Target, macrophage migration inhibitory factor from pig (Sus scrofa): MPMFVVNTNVPRASVPDGFLSELTQQLVQAMGKPAQYIAVHVVPDQLMAFGGSSEPCALCSLHSIGKIGGAQNRSYSKLLCGLLAERLRISPDRIYINYYDMNAANVGWNGSTFA

Starting binder, a 126-residue nanobody (VHH): EVQLQASGGGLVQAGGSLRLSCAASGRTSSGLPIAWFRQAPGKEREFVTAIVGKADFTSYTDSVKGRFTISRDNAKNTVYLEMNSLKPEDTAVYYCATPEDESGSGSINAEDYDYWGQGTQVTVSS

The predicted pose of the binder on its target:
């Protein structure tokens, strides 16, 4: 159940149409989870600094029940930083992504958990 | 370990319906993640549908959405696949599977599944 959030100081107008769909489909391929299980959220226009600079940056999180680990996370960082660089014009060295391996008991959906 | 038994296949005319069953035994639990895969002659196994978690979170490959419905009876440890508006391209051996750990739950990739039922043949005539 992948949940990907991007917080960025990039303006809303700079977020391309179809970016949410592109993120979803790339995560399907990278994580092997169907699109129905994936939530993506892009939060533009935020007051942010990275390294003391207000140049374009992003603070991201990827939560998932499994599919989180050292080699996998390096692959996700390459994929997601590449997408953010190409589509939002954010330099990869100004992107942090936090990865969270969730216990199924700690993820709620439709009035229950996945445990 | 978990044992899975798929059943309910058969021969049906195009436009017809079938209901497949996947009965689970052994180390099972409420909300056991179950996926259906199918394999047509000369092709690799492909993802069809999954049901995961106690709240029955379902997913479907695009070619079966609106025609197939996956459901569960936890009292019987059985998952059902209702197949409606069947087409000749649905002809395949249907397998149910479950992963060893939760990282494989609902995966579209067959290699993430550790326990497989024997297949049940579905043949849809034109």
């Amino acid at each position: 159940m992948p949940m990907f959030v991007v917080n960025t100081n990039v303006p809303r107008a700079s977020v391309p149409d179809g970016f949410l769909s592109e993120l979803t489909q790339q995560l399907v391929q990278a994580m092997g989870k169907p699109a129905q299980y994936i939530a993506v959220h892009v939060v533009p226009d935020q007051l942010m600094a990275f390294g003391g600079s207000s140049e374009p940056c992003a603070l991201c999180s990827l939560h998932s029940i499994g599919k989180i680990g050292g080699a996998q996370n390096r692959s996700y960082s390459k994929l997601l930083c590449g997408l953010l660089a190409e589509r939002l014009r954010i330099s990869p060295d100004r992107i942090y992504i936090n990865y969270y391996d969730m216990n199924a008991a700690n993820v709620g959906w439709n009035g229950s958990t996945f445990a | 370990e978990v044992q899975l038994q798929a059943s309910g296949g058969g021969l049906v005319q195009a436009g017809g319906s079938l209901r497949l069953s996947c009965a689970a035994s052994g180390r099972t639990s409420s909300g056991l993640p179950i996926a259906w895969f199918r394999q047509a002659p000369g092709k690799e196994r492909e993802f069809v549908t999954a049901i995961v978690g106690k709240a029955d979170f379902t997913s479907y490959t695009d070619s079966v959405k609106g025609r197939f419905t996956i459901s569960r009876d936890n009292a019987k440890n059985t998952v059902y696949l209702e197949m409606n508006s069947l087409k000749p391209e649905d002809t395949a051996v249907y397998y149910c599977a479950t992963p060893e750990d939760e990282s494989g739950s609902g995966s579209i990739n067959a290699e993430d599944y550790d326990y497989w039922g024997q297949g049940t043949q579905v043949t849809v005539s034109s």

The site combined the target's helical Gln36 and Tyr37 with loop residues, including Gly32 to Pro34, Ile65 to Lys67, Trp109, Phe114 and Ala115. The binder's CDR2 lay against the aromatic residues, while CDR3 ran along the target's Gly32 and Lys33 and reached Lys67. Numbering is sequential along each chain and follows no antibody scheme.

All structures and binding outcomes here were computed, and none came from an assay. Each variant was built on, and compared with, the best design so far, called the current lead.

## Variant 1: S59K and D112N

In CDR2, Ser59 rested against the target's Pro34, Gln36 and Tyr37 and hydrogen-bonded to Tyr37. In CDR3, Asp112 formed a salt bridge with target Lys67. The S59K/D112N variant showed far poorer predicted binding, and it could not be placed reliably on the target. Crowding by lysine, loss of the charge pair, or both could have been responsible.

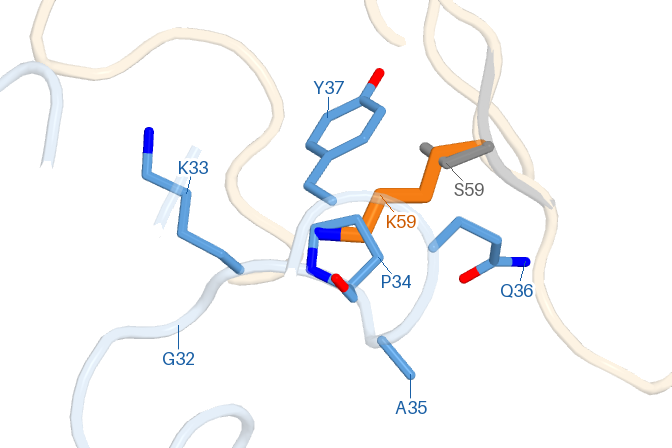
S59K laid onto the earlier pose, with the old side chain gray, the new one orange and target residues Gly32 to Tyr37 blue. The close-ups each come from a single predicted structure, whose polar contacts are dashed; a bond that most other predictions lack is treated as absent in the text.

## Variant 2: S59T

This mutation added a methyl group to the same serine beside target Tyr37. For S59T, predicted binding was lower. Threonine kept the neighbors but lost the hydrogen bond. Binder Phe57 also lost its backbone bond to target Tyr37, and binder Val52 left target Met1, although binder Glu102 gained a bond to the backbone of target Ala104. The branched side chain probably nudged CDR2 out of place.

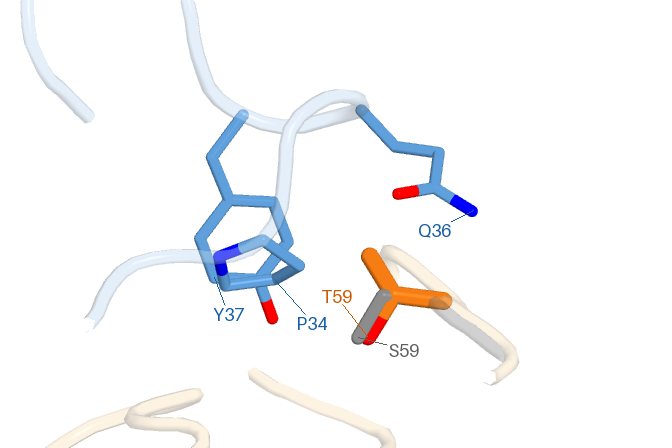
S59T beside target Pro34, Gln36 and Tyr37.

## Variant 3: S59R

Here a long, charged arginine replaced the serine that met target Pro34, Gln36 and Tyr37. Given S59R, the variant was expected to fall far short of the current lead in binding. No dependable arrangement of the complex emerged, suggesting too little room for such a side chain.

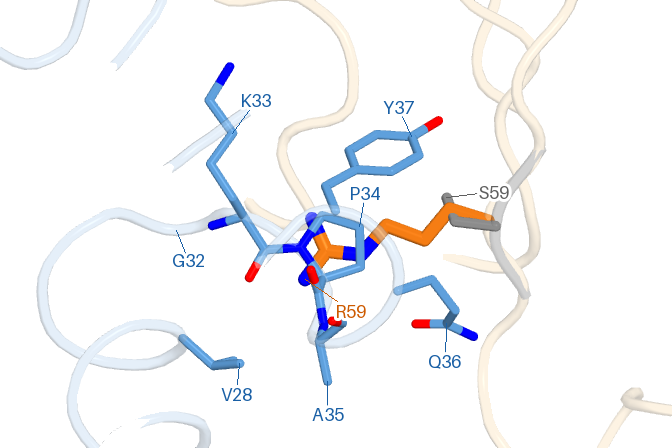
S59R laid onto the earlier pose, near target Val28 and Gly32 to Tyr37.

## Variant 4: E102V

Glu102 in CDR3 leaned on target Ile65. E102V was predicted to weaken the interaction greatly, and the binder's position became uncertain. Valine might seem a natural partner for isoleucine, but glutamate's reach or polarity apparently mattered more.

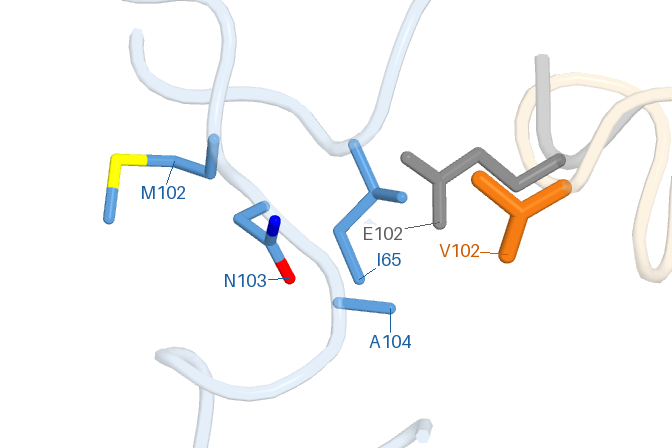
E102V with target Ile65, Met102, Asn103 and Ala104.

## Variant 5: K54R

Lys54 in CDR2 lay against Ala115, the target's last residue. The K54R variant showed better predicted binding and became the current lead. Arginine kept that contact and added a hydrogen bond to the Ala115 backbone. Its guanidinium group may have reached an acceptor that lysine had missed.

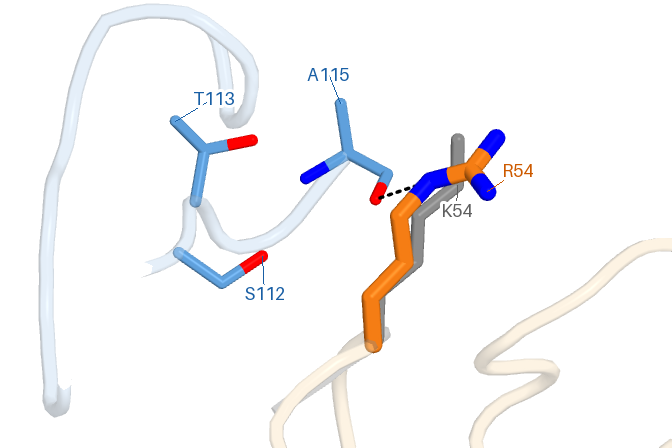
K54R near target Ser112, Thr113 and Ala115.

## Variant 6: T58I and S107Q

Thr58 in CDR2 only grazed target Gln36 and Tyr37, while Ser107 in CDR3 hydrogen-bonded to the backbone of target Gly32. For T58I with S107Q, computed binding was much lower, with no trustworthy model of the complex. Glutamine may have been too long to reproduce serine's bond, but the two effects could not be separated.

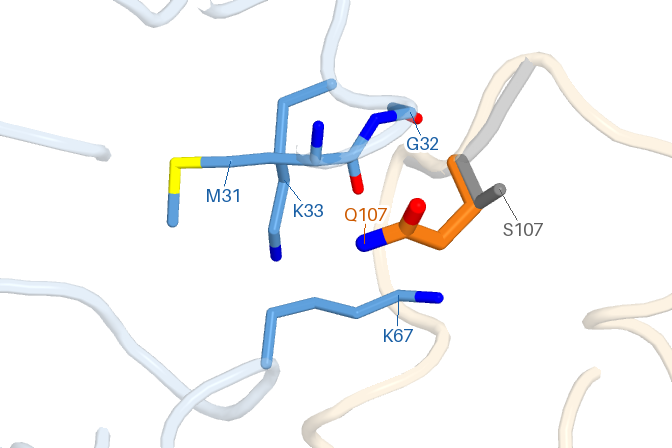
S107Q with target Met31, Gly32, Lys33 and Lys67.

## Variant 7: A55L and S105L

Ala55 in CDR2 touched target Trp109, and Ser105 in CDR3 bonded through its backbone to target Lys33. Given A55L and S105L, the variant was expected to surpass the current lead in binding, and both mutations were carried forward.

Binder Leu55 reached target Asn110 and Ser112, while binder Leu105 kept the backbone bond. Packing was lost between binder Val52 and target Met1, and between binder Arg54 and target Ala115. Leu55's larger surface plausibly explained the gain, although neither mutation was tested alone.

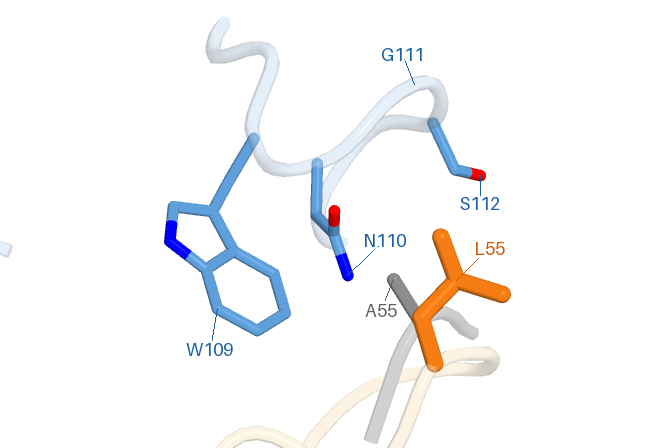
A55L beside target residues Trp109 to Ser112.

## Variant 8: S59A

This mutation removed the hydroxyl through which binder Ser59 bonded to target Tyr37. S59A was predicted to strengthen the interaction, and the variant became the current lead. Alanine still fitted against target Pro34, Gln36 and Tyr37 without the bond. Together with the threonine and arginine results, this suggested a tight space suited to a small nonpolar group. A buried hydroxyl must shed water, and serine's bond may not have repaid that cost.

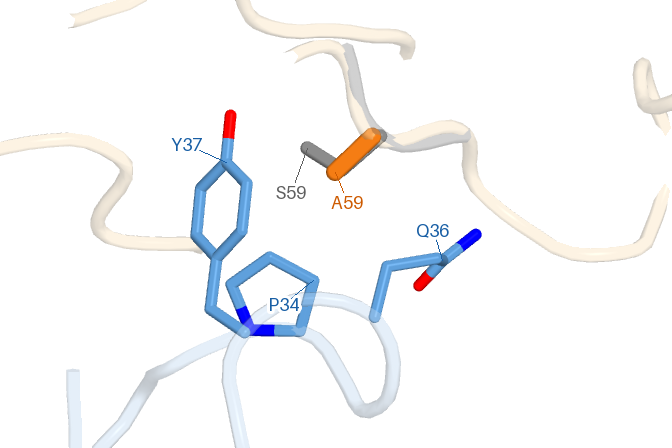
S59A with target Pro34, Gln36 and Tyr37.

## Variant 9: R54N and F57S

In CDR2, Arg54 bonded to the backbone of target Ala115, and Phe57 sat among target Tyr37, Trp109 and Phe114. The R54N/F57S variant showed poorer modelled binding. Asparagine lost the Ala115 bond and only skimmed the surface. Serine retained a backbone bond to Tyr37 and contact with Trp109 and Phe114, but no longer packed against Tyr37. Either the shorter reach or the missing ring could have caused the decline.

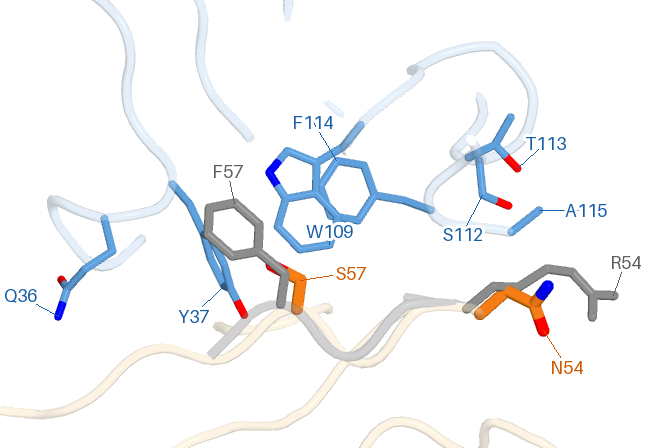
F57S and R54N with target Tyr37, Trp109, Phe114 and Ala115.

## Variant 10: R54K

Binder Arg54, still bonded to target Ala115, reverted to lysine. For R54K, predicted binding was about steady, and the current lead kept arginine. Lysine lost the bond and merely brushed target Ser112 and Thr113. Arginine's earlier advantage thus seemed to depend on context, perhaps because its packing against Ala115 had already gone in variant 7.

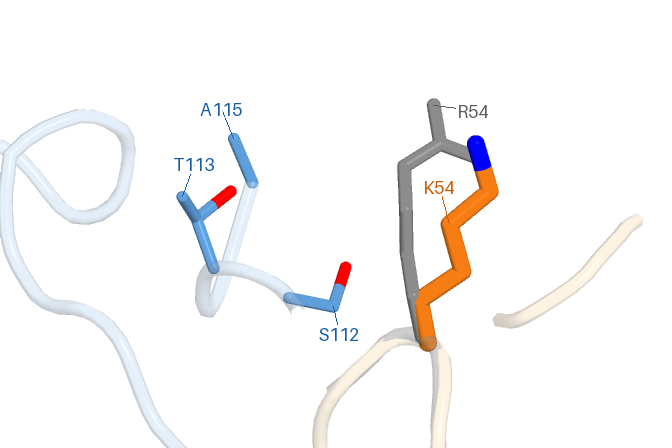
R54K near target Ser112, Thr113 and Ala115.

## Variant 11: L105F and G106K

In CDR3, Leu105 made a backbone bond to target Lys33, and Gly106 had only faint contact with target Gly32, Lys33, Pro34 and Tyr37. Given L105F and G106K, binding was expected to fall far below that of the current lead. The complex could not be modelled with confidence. Either larger side chain might have kept the loop from seating.

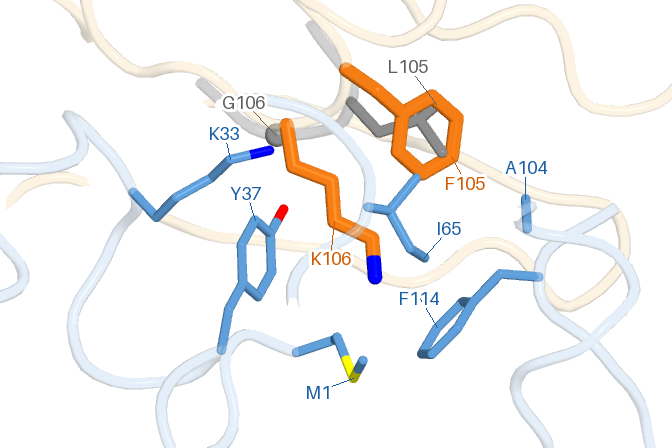
L105F and G106K with target Met1, Lys33, Tyr37, Ile65 and Phe114.

## Variant 12: G53D and S103A

Gly53 in CDR2 lay just within reach of target Thr113 and Phe114. Ser103 in CDR3 touched target Gly66 and made a backbone bond to target Lys33. Together, G53D and S103A weakened the predicted interaction. Alanine preserved serine's contacts and aspartate pressed against Phe114, but binder Leu55 lost target Asn110. A charge beside an aromatic ring was the likelier problem, though this pair could not establish it.

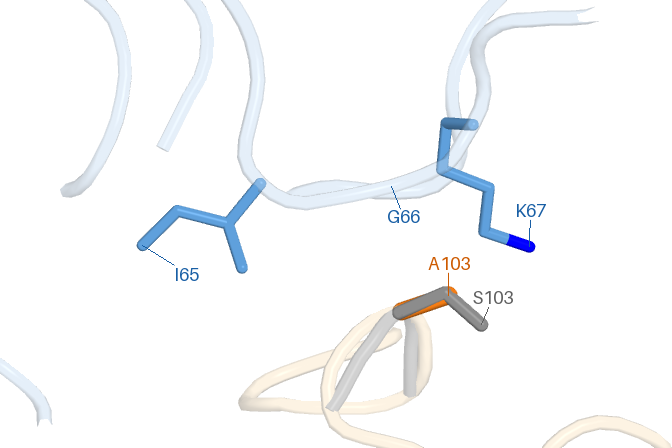
S103A beside target Ile65, Gly66 and Lys67.

## Variant 13: L105A and G106F

These mutations shrank binder Leu105, whose backbone bonded to target Lys33, and put a ring on the scarcely engaged binder Gly106. The L105A/G106F variant showed far poorer predicted binding.

Alanine kept the bond, and phenylalanine met target Met1, Pro34, Tyr37 and Phe114. Binder Thr58 gained backbone bonds to target Gln36 and Tyr37. However, binder Val52 lost target Tyr37 and Phe114, and binder Leu55 lost target Asn110. The ring appeared to win its contacts by displacing CDR2.

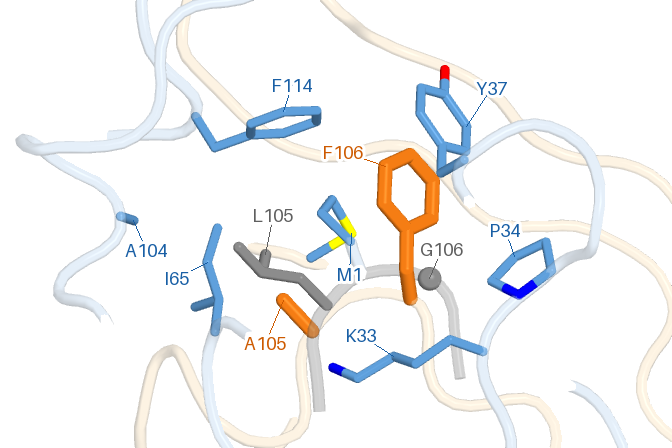
G106F and L105A with target Met1, Lys33, Pro34, Tyr37 and Phe114.

## Variant 14: T58G

Binder Thr58 made only marginal contact with target Gln36 and Tyr37. For T58G, computed binding was lower. Glycine still grazed Tyr37, so the contacts did not explain the drop. Added flexibility may have loosened CDR2.

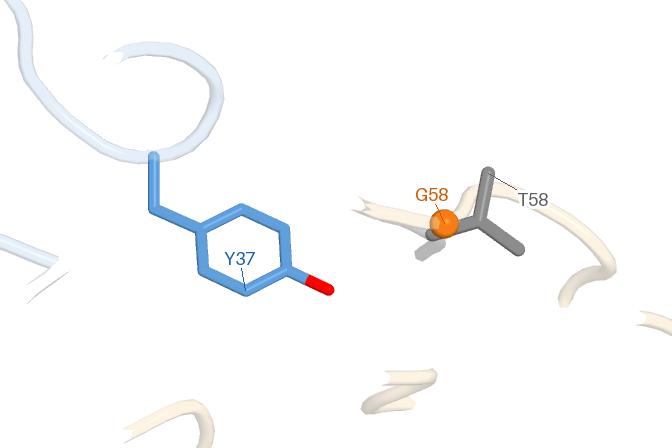
T58G beside target Tyr37.

## Variant 15: G106I

Binder Gly106, at the fringe of target Gly32 to Pro34 and Tyr37, was now changed alone. Given G106I, the variant was expected to bind far less well than the current lead.

Isoleucine settled against target Pro34. Backbone bonds appeared from binder Thr58 to target Gln36 and Tyr37, and from binder Gly104 to target Lys33. Yet binder Val52 and Leu55 lost the same contacts as in variant 13. Bulk at position 106 therefore seemed sufficient to disturb CDR2, and the added hydrogen bonds did not compensate.

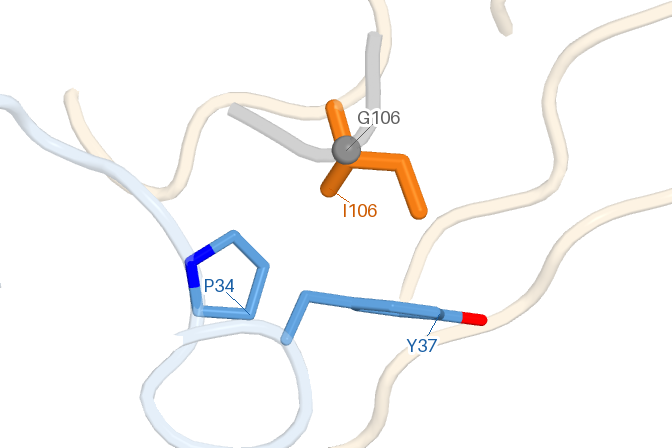
G106I with target Pro34 and Tyr37.

## What the target favored

The best design was variant 8, carrying K54R, A55L, S59A and S105L. Its interface was modelled with confidence, and its predicted binding was far better than that of the starting nanobody.

Final sequence: EVQLQASGGGLVQAGGSLRLSCAASGRTSSGLPIAWFRQAPGKEREFVTAIVGRLDFTAYTDSVKGRFTISRDNAKNTVYLEMNSLKPEDTAVYYCATPEDESGLGSINAEDYDYWGQGTQVTVSS

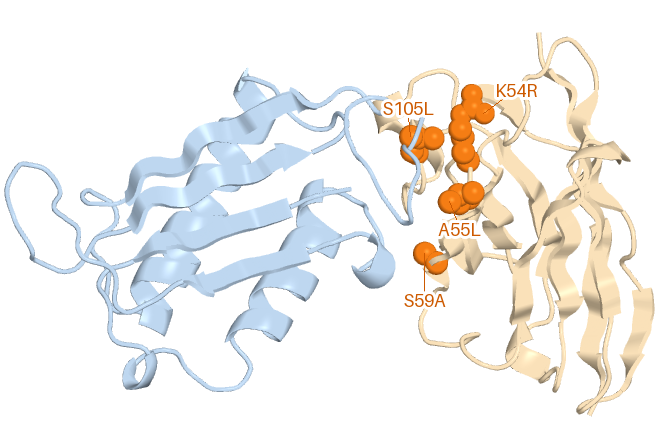
The final complex, with the target pale blue, the binder pale orange and side chains that differ from the start as orange spheres.

In CDR2, the predictions favored hydrophobic cover for the target's aromatic patch. Binder Val52 and Phe57 met target Tyr37 and Phe114, while binder Phe57 and Leu55 met target Trp109 in the final model. Binder position 59 did best with a small nonpolar alanine, and 58 preferred threonine to glycine. A long basic side chain suited 54, where arginine and lysine ended about level. From the framework, Phe47 touched target Pro34, and the backbone of Tyr60 bonded to target Gln36.

In CDR3, the predictions favored a close fit to target Gly32 and Lys33, made through the backbones of binder residues 103, 105 and 108 and the hydroxyl of Ser107. They favored glycine at binder position 106 and glutamate over valine at 102. Binder Asp112 kept its salt bridge to target Lys67, although its contribution was never isolated. The changes to avoid were bulk at binder positions 59 and 106, and new contacts gained at the expense of CDR2's hydrophobic packing.